# Reading a minibinder's interface with a DsbA-like protein

Our target was a DsbA-like thioredoxin domain-containing protein from Pseudomonadota: MTETTFDYFFDPLCGWCYAAAPALRALAASAGPRLTLMPVGLFMGEGARPLSPAFAEYAWTNDQRIQTLTGQPFSEAYRTRLLAAPEIRFDSGPATKTLIFLGKLNRALEPAFLHAIQIRRYQDGADTARPAVLADIATTVAAAAGITVNATALAEQLEDDASLIYDTDRRITTARQLLRLMPGSGVPQLLVHRGEQRHAVSGAALYGGPEALFAHLETLTG

We started from this 65-residue minibinder: MHMTEEQIEEAARELKEEFGLDPEAVKGVFRLINSEELTDTQGLAYIIEFFPPEEVRHIENYLRR

Here is the predicted structure of the unmutated complex.
């Protein structure tokens, strides 16, 4: 009996990944351990930058396009607390490390954490580039699954834990190698493995919500 | 990846005509890339942030011409 498995390519701070969030949340619930999250490190290292007023204005315009297409909310709190705030960084490194940390405790925490930080960022205006903010979110997500995480210790580990840095870099390297198999450019994208077949899924199938995704998956062979 | 205003206007026009991309979105991202003096890697990250993957592919192909 052939089992279908999924690789989801994303960056925790990418707006189009938030556009895909309803479909991904439903896929995570349905597929469980058959879904693997593949963070690509889009805004890490050289990609991480201070958030400028010009970037913020352009991003808000693009966010309205995503909201029109998908219904995903972009709150006034996000606009005023994050986009309009001084000294904000667009840096997905800490969020990616936190996701890897939680996944080592329990794999199901990875999609749960991704969902939580997208809500906190776009609906609450939380600065999801800050280790302290991410550690607090991680504590809440883990506690809902019966797992205790020390927020202070985690915030420190996000800054300088060599083992976590190594594991995160390995995961990103793997994700980038697999991403080269995809026909599209960038994120979000979904790779579906069914038997000997591999199917790339992107676009409307990811942004149209759970019904669109599952309908598209039914069309695939394998 | 840094383009003159004339090149930006032409890219926006051609991408709209061939693939239906929003010309204001295309012009806006390249003006943003110019204003921040981004490297090619950083500029591509912005394009990926603001466009879905199928549109990113069209923009990348245009830049190779």

The target's site combined a helical face bearing Phe55, Tyr58, Asn62 and Arg65, a loop running from Leu42 to Ser52, a patch around Cys14 and Trp16, and another loop from Pro183 to Pro188. The binder met it with helices 2, 3 and 4 and their connecting loops.

Every structure and outcome you will meet was computed, and none was measured at the bench. Each design was made from the best so far, which I'll call the template, and compared with it. Edits always name binder positions.

## Around the edges of the site

Let's begin with L38E+Q42K. The binder's Leu38 had rested on the target's Arg49, while its Gln42 lay against target Glu46 and Arg49, hydrogen bonding to the Glu46 backbone. Predicted binding was much weaker. The new glutamate found no steady partner, the lysine only grazed Glu46, and binder Glu36 lost its salt bridge to Arg49. Complementary charges apparently could not replace the close fit, though we can't separate the edits.

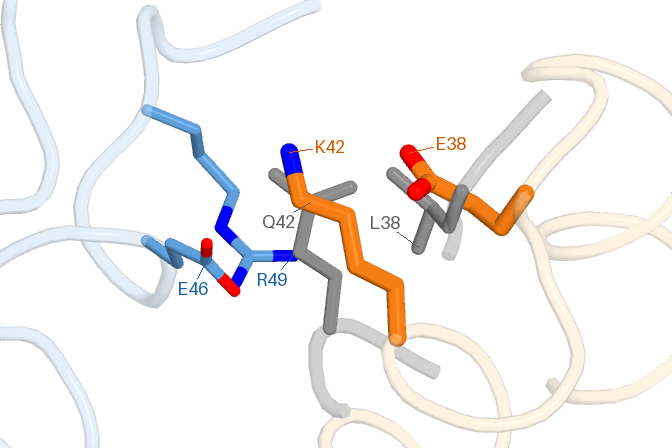
L38E+Q42K beside target Glu46 and Arg49, with old side chains in gray, new ones in orange and target residues in blue. Each close-up shows one of several predicted models, with close polar atoms joined by dashes; the text goes by what most predictions agree on, which may be fewer bonds.

V29E changed a helix 2 valine that had leaned on the target's Tyr58. This design ranked worse. The glutamate made no lasting target contact, and a carboxylate was probably a poor neighbour for that aromatic ring.

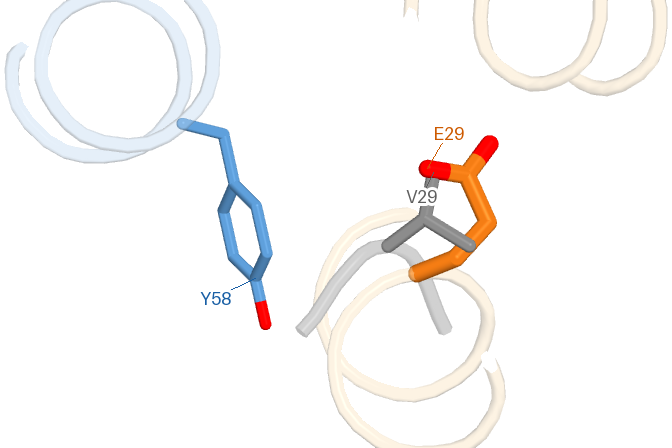
V29E next to the target's Tyr58.

L38D+P52G replaced the leucine on target Arg49 and a loop proline set against target Trp16 and Tyr207. The pair was predicted to impair binding severely. The aspartate held no steady contact, the glycine scarcely reached the rings, and binder Glu36 again lost its salt bridge. Both edits removed nonpolar surface, and glycine may also have loosened the loop.

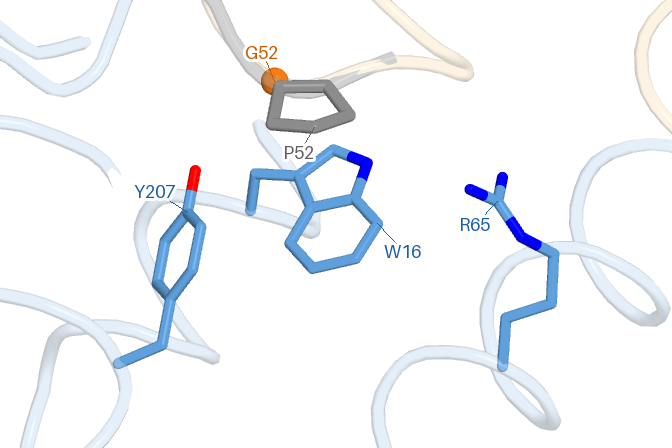
P52G with target Trp16, Arg65 and Tyr207.

What about E60K? In helix 4, the glutamate had hydrogen bonded to the target's Ser185. Predicted binding was essentially unchanged, so we kept the template. The lysine only brushed Ser185, suggesting that the bond had contributed little.

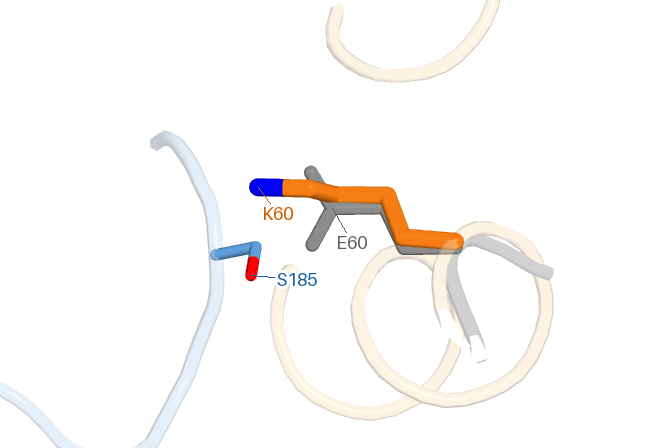
E60K near the target's Ser185.

## Helix 3 and its neighbours

F50Y added a hydroxyl to a ring that had nestled among target Phe55, Tyr58, Ala59 and Asn62. The edit was predicted to weaken binding. The tyrosine still met Tyr58 and Asn62 but no longer Phe55 or Ala59, as though the pocket had no good place for a polar tip.

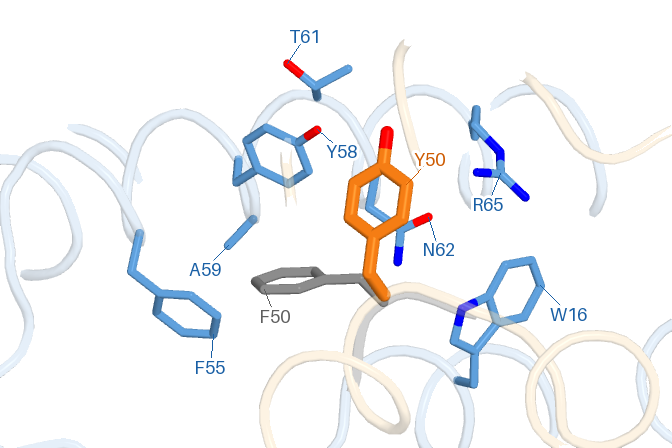
F50Y among target Trp16, Phe55, Tyr58, Ala59, Asn62 and Arg65.

Next door, E49V replaced a glutamate that had lain against target Cys14, Phe43 and Phe90 and hydrogen bonded to the backbone of Gly15. Predicted binding improved, and this design became the template. Valine gave up the hydrogen bond but kept those nonpolar neighbours. Burying a charge means stripping away its water, and valine probably filled the space without paying that cost.

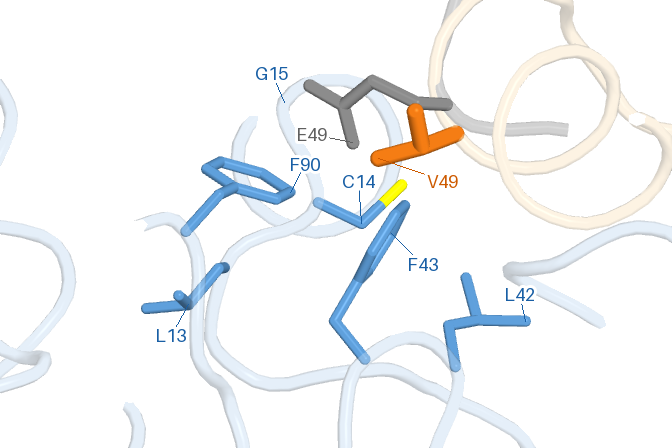
E49V with target Cys14, Gly15, Phe43 and Phe90.

Then came Q42N+V49L. The binder's Gln42 now only skimmed target Glu46 and Arg49, while its Val49 sat on Cys14, Phe43 and Phe90. The design ranked about level with the template and was not carried forward. Asparagine stayed marginal, and leucine kept the valine's partners while also reaching target Phe55. That pocket seemed to accept either aliphatic side chain.

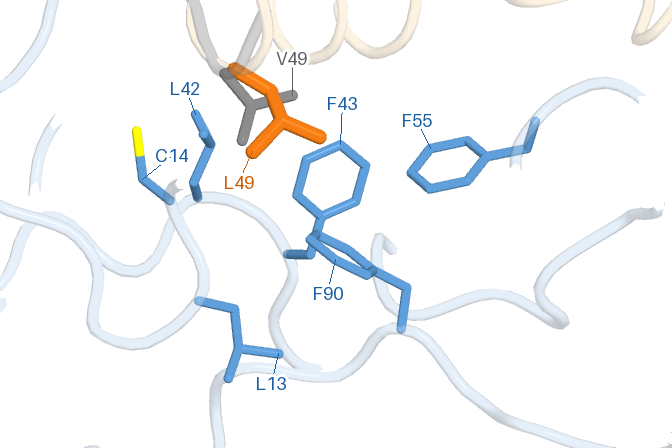
V49L with target Cys14, Phe43, Phe55 and Phe90.

V29T+E54Q altered the valine on target Tyr58 and a glutamate in faint contact with target Ser202, Gly203 and Tyr207. Predicted binding fell sharply. Threonine hydrogen bonded to Tyr58, glutamine hovered by target Pro183 and Gly184, and binder Val49 came away from Cys14 and Phe90. As with glutamate, a polar group at position 29 may have been unwelcome, but that edit was not isolated here.

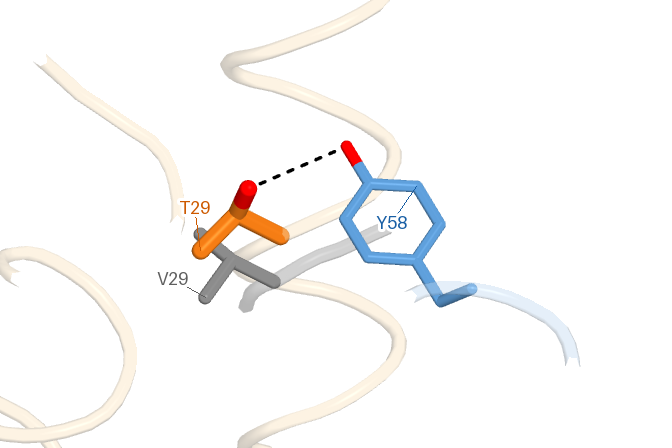
V29T beside the target's Tyr58.

With L38W+Q42R, we returned to a leucine that by now lightly touched target Arg49, and a glutamine just reaching Glu46 and Arg49. The design ranked far worse. Arginine formed a salt bridge with target Glu46, but tryptophan found no stable contact, and binder Ala25 and Val29 both let go of Tyr58. Perhaps the larger side chains shifted the whole binder. Notice that gaining a salt bridge did not guarantee a better prediction.

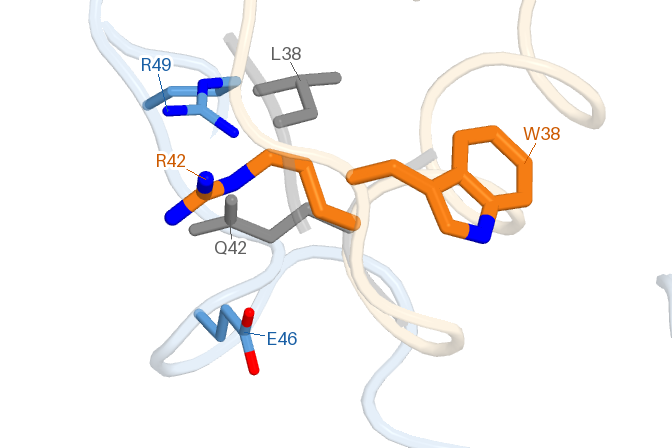
L38W+Q42R facing target Glu46 and Arg49.

A45L+E60A changed an alanine resting on target Phe43 and the glutamate bonded to target Ser185. Predicted binding hardly moved, and the template stayed. Leucine reached target Leu42 and Gly47, Ala60 had no steady partner, and binder Ile48 lost some packing. Gains and losses may have cancelled, and the position 60 hydrogen bond again looked dispensable.

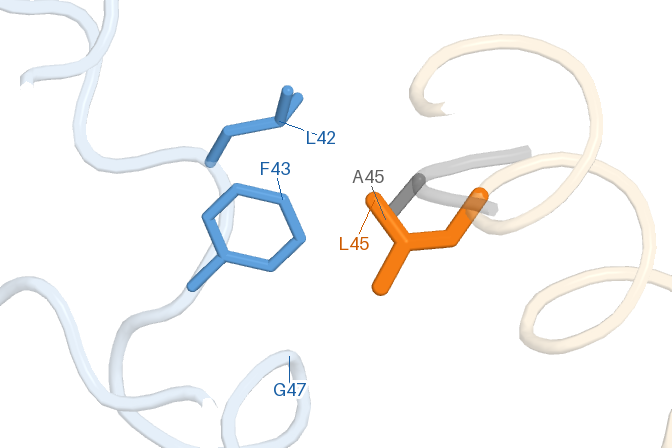
A45L with target Leu42, Phe43 and Gly47.

In Q42R+F51E, both original residues had only glancing contacts: the glutamine with target Glu46 and Arg49, the phenylalanine with target Trp16, Tyr58, Arg65 and Val187. The edits were predicted to weaken binding greatly. No reliable bound arrangement emerged, so there were no new contacts to interpret. The binder's Phe51 might have supported its own fold, but the earlier design with Arg42 had also fared badly.

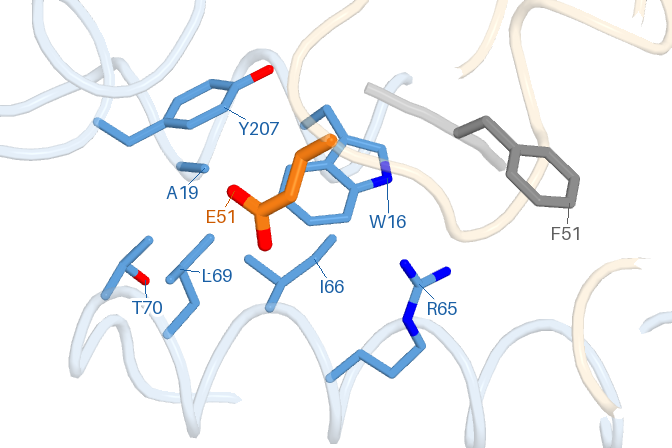
F51E laid onto the template's pose, near target Trp16, Ala19, Arg65, Ile66, Leu69, Thr70 and Tyr207.

I48L was a subtler change, to an isoleucine fitted against target Leu42, Ser185 and Gly186. Predicted binding was reduced. Leucine retained Leu42 and Ser185 but missed Gly186, and binder Arg57 slipped off target Pro183. The two side chains are isomers, so the position of the branch probably mattered.

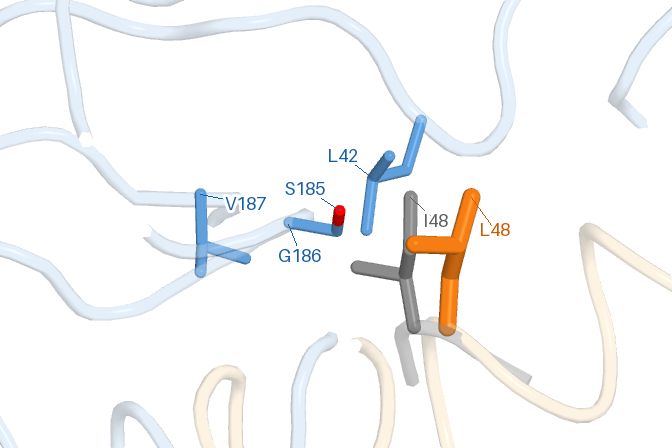
I48L against target Leu42, Ser185, Gly186 and Val187.

Y46A+F50M replaced two aromatics. The tyrosine had covered target Phe43, Arg49 and Phe55, and the phenylalanine had met Phe55, Tyr58, Ala59 and Asn62. Predicted binding was far weaker. Alanine was left just touching Phe55, and methionine packed against Tyr58 alone. Much of the central packing had gone, which likely explained the drop, although we can't divide it between the edits.

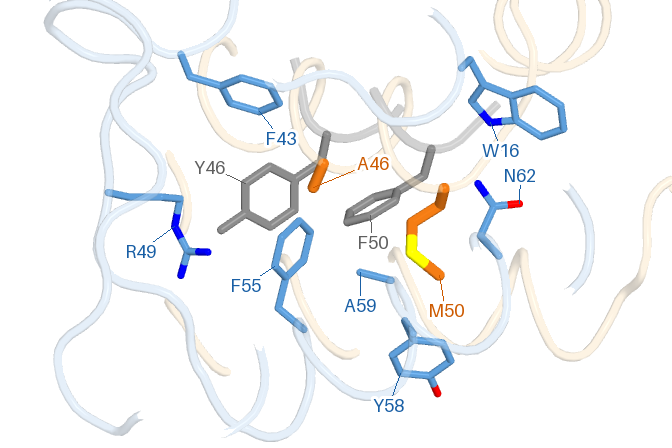
Y46A+F50M with target Phe43, Arg49, Phe55, Tyr58, Ala59 and Asn62.

## The flanking helices and the turn into helix 4

I48H+P53L involved the isoleucine on target Leu42, Ser185 and Gly186, and a proline lying along target Gly186 through Gln189 and against Ser202. This pair was predicted to impair binding. Histidine lost Ser185, while leucine kept only Gly186 and Gln189. The original shapes presumably followed this target loop more closely, and either edit could have been responsible.

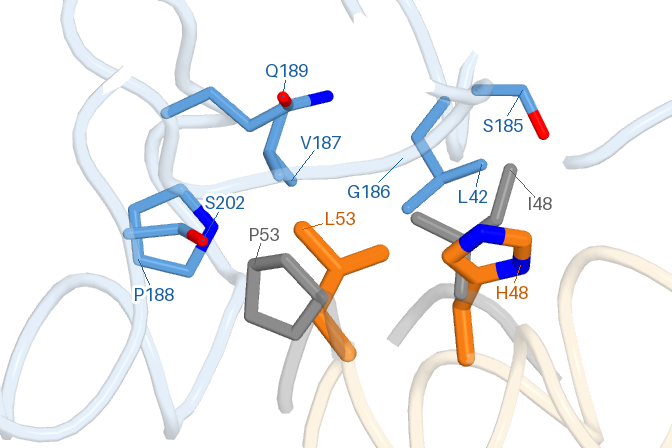
I48H+P53L along target Leu42, Ser185 through Gln189, and Ser202.

Now consider A25W+R57Y. The alanine had offered a backbone hydrogen bond to target Tyr58, and the arginine had rested on target Pro183. The edits were predicted to strengthen binding, and both entered the template. Tryptophan spread across target Tyr58, Thr61, Asn62 and Arg65, while tyrosine kept the Pro183 contact. Binder Val29 no longer packed on Tyr58. The broad indole ring was the more visible explanation for the gain, but neither edit was tested alone.

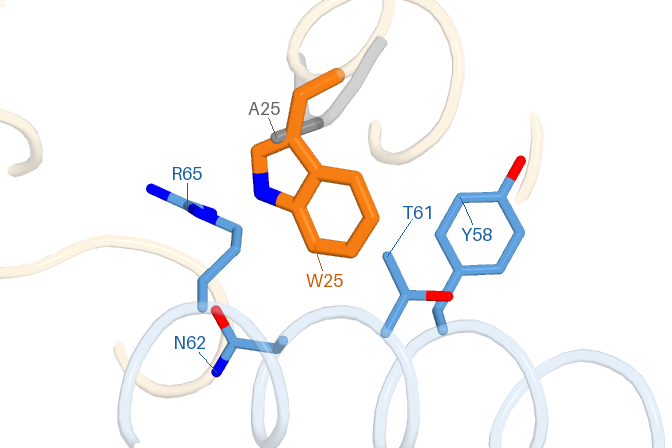
A25W with target Tyr58, Thr61, Asn62 and Arg65.

F50R took us back to the ring seated among target Phe55, Tyr58, Ala59 and Asn62. It ranked far below the template. Arginine held only Tyr58, and binder Trp25 lost its own contact with that residue. Together with the tyrosine and methionine designs, this suggested a pocket suited to a flat, wholly nonpolar ring.

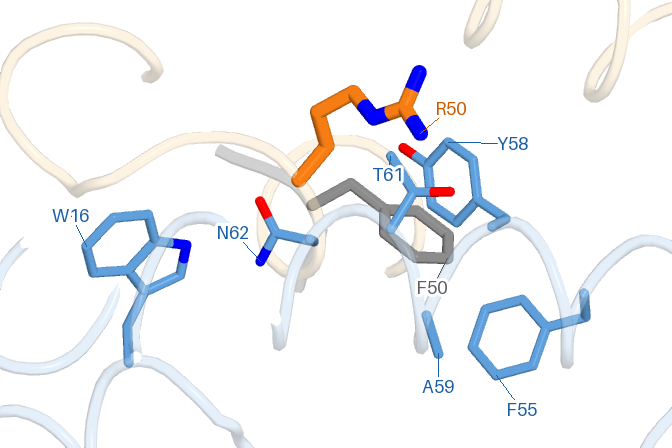
F50R among target Trp16, Phe55, Tyr58, Ala59, Thr61 and Asn62.

P52V+E55L changed the proline against target Trp16 and Tyr207 and a glutamate that formed a salt bridge with target Arg65. Predicted binding was weaker. Valine still touched both rings, leucine had no consistent partner, and binder Val49 lost Cys14. The contacts did not establish which change mattered.

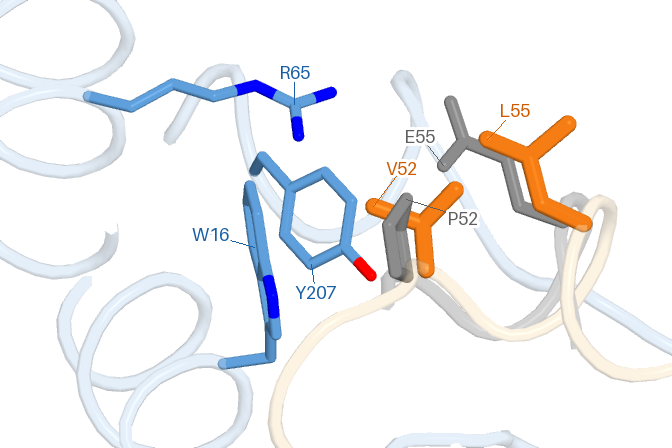
P52V+E55L with target Trp16, Arg65 and Tyr207.

P52R replaced that same proline, on target Trp16 and Tyr207, by itself. Predicted binding was about the same, and we retained the template. Arginine packed on both rings, plausibly because its long chain and flat tip suit aromatic surfaces. The salt bridge from binder Glu55 to target Arg65 disappeared here too, so neither that bridge nor proline itself seemed essential.

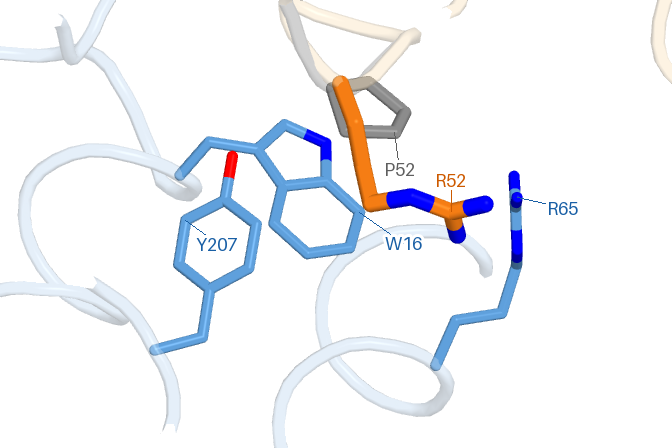
P52R beside target Trp16, Arg65 and Tyr207.

## The whole interface

The best design overall carried A25W+E49V+R57Y: MHMTEEQIEEAARELKEEFGLDPEWVKGVFRLINSEELTDTQGLAYIIVFFPPEEVYHIENYLRR

It ranked far better than the starting design, and its interface was modelled with confidence.

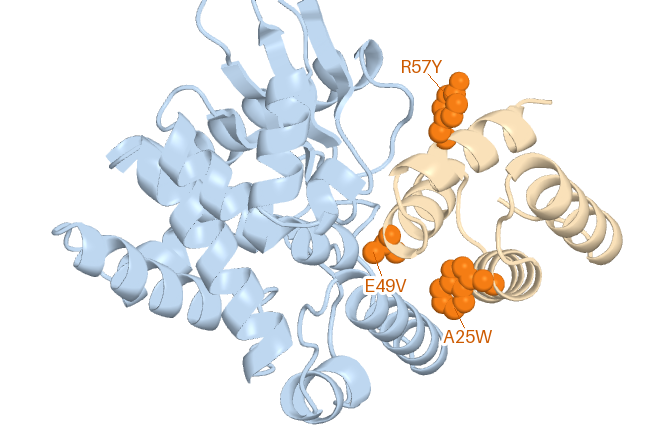
The final complex, with the target in pale blue, the binder in pale orange and side chains that differ from the start as orange spheres.

So what did this target want from a binder? The predictions favored a nonpolar centre on helix 3. That meant phenylalanine at binder position 50, against target Phe55 and Tyr58, and valine or leucine at 49, by target Cys14 and Phe43. Isoleucine was preferred at 48, against the target's Ser185 and Gly186. Binder Tyr46 and Pro53 looked worth keeping, although each was changed only alongside another edit.

On the flanks, the predictions favored tryptophan at binder position 25, across the target's Tyr58 helix, paired with tyrosine at 57, on target Pro183. Position 52 accepted proline or arginine against the target's Trp16 and Tyr207, and position 60 was forgiving.

They argued against a charge at binder position 49, a polar or charged side chain at 29 or 50, and reshaping position 48. Replacing binder Leu38 or putting a positive charge at 42 always accompanied large predicted losses, though only in paired designs. Across this site, the predictions favored close, well-shaped packing over added salt bridges and hydrogen bonds.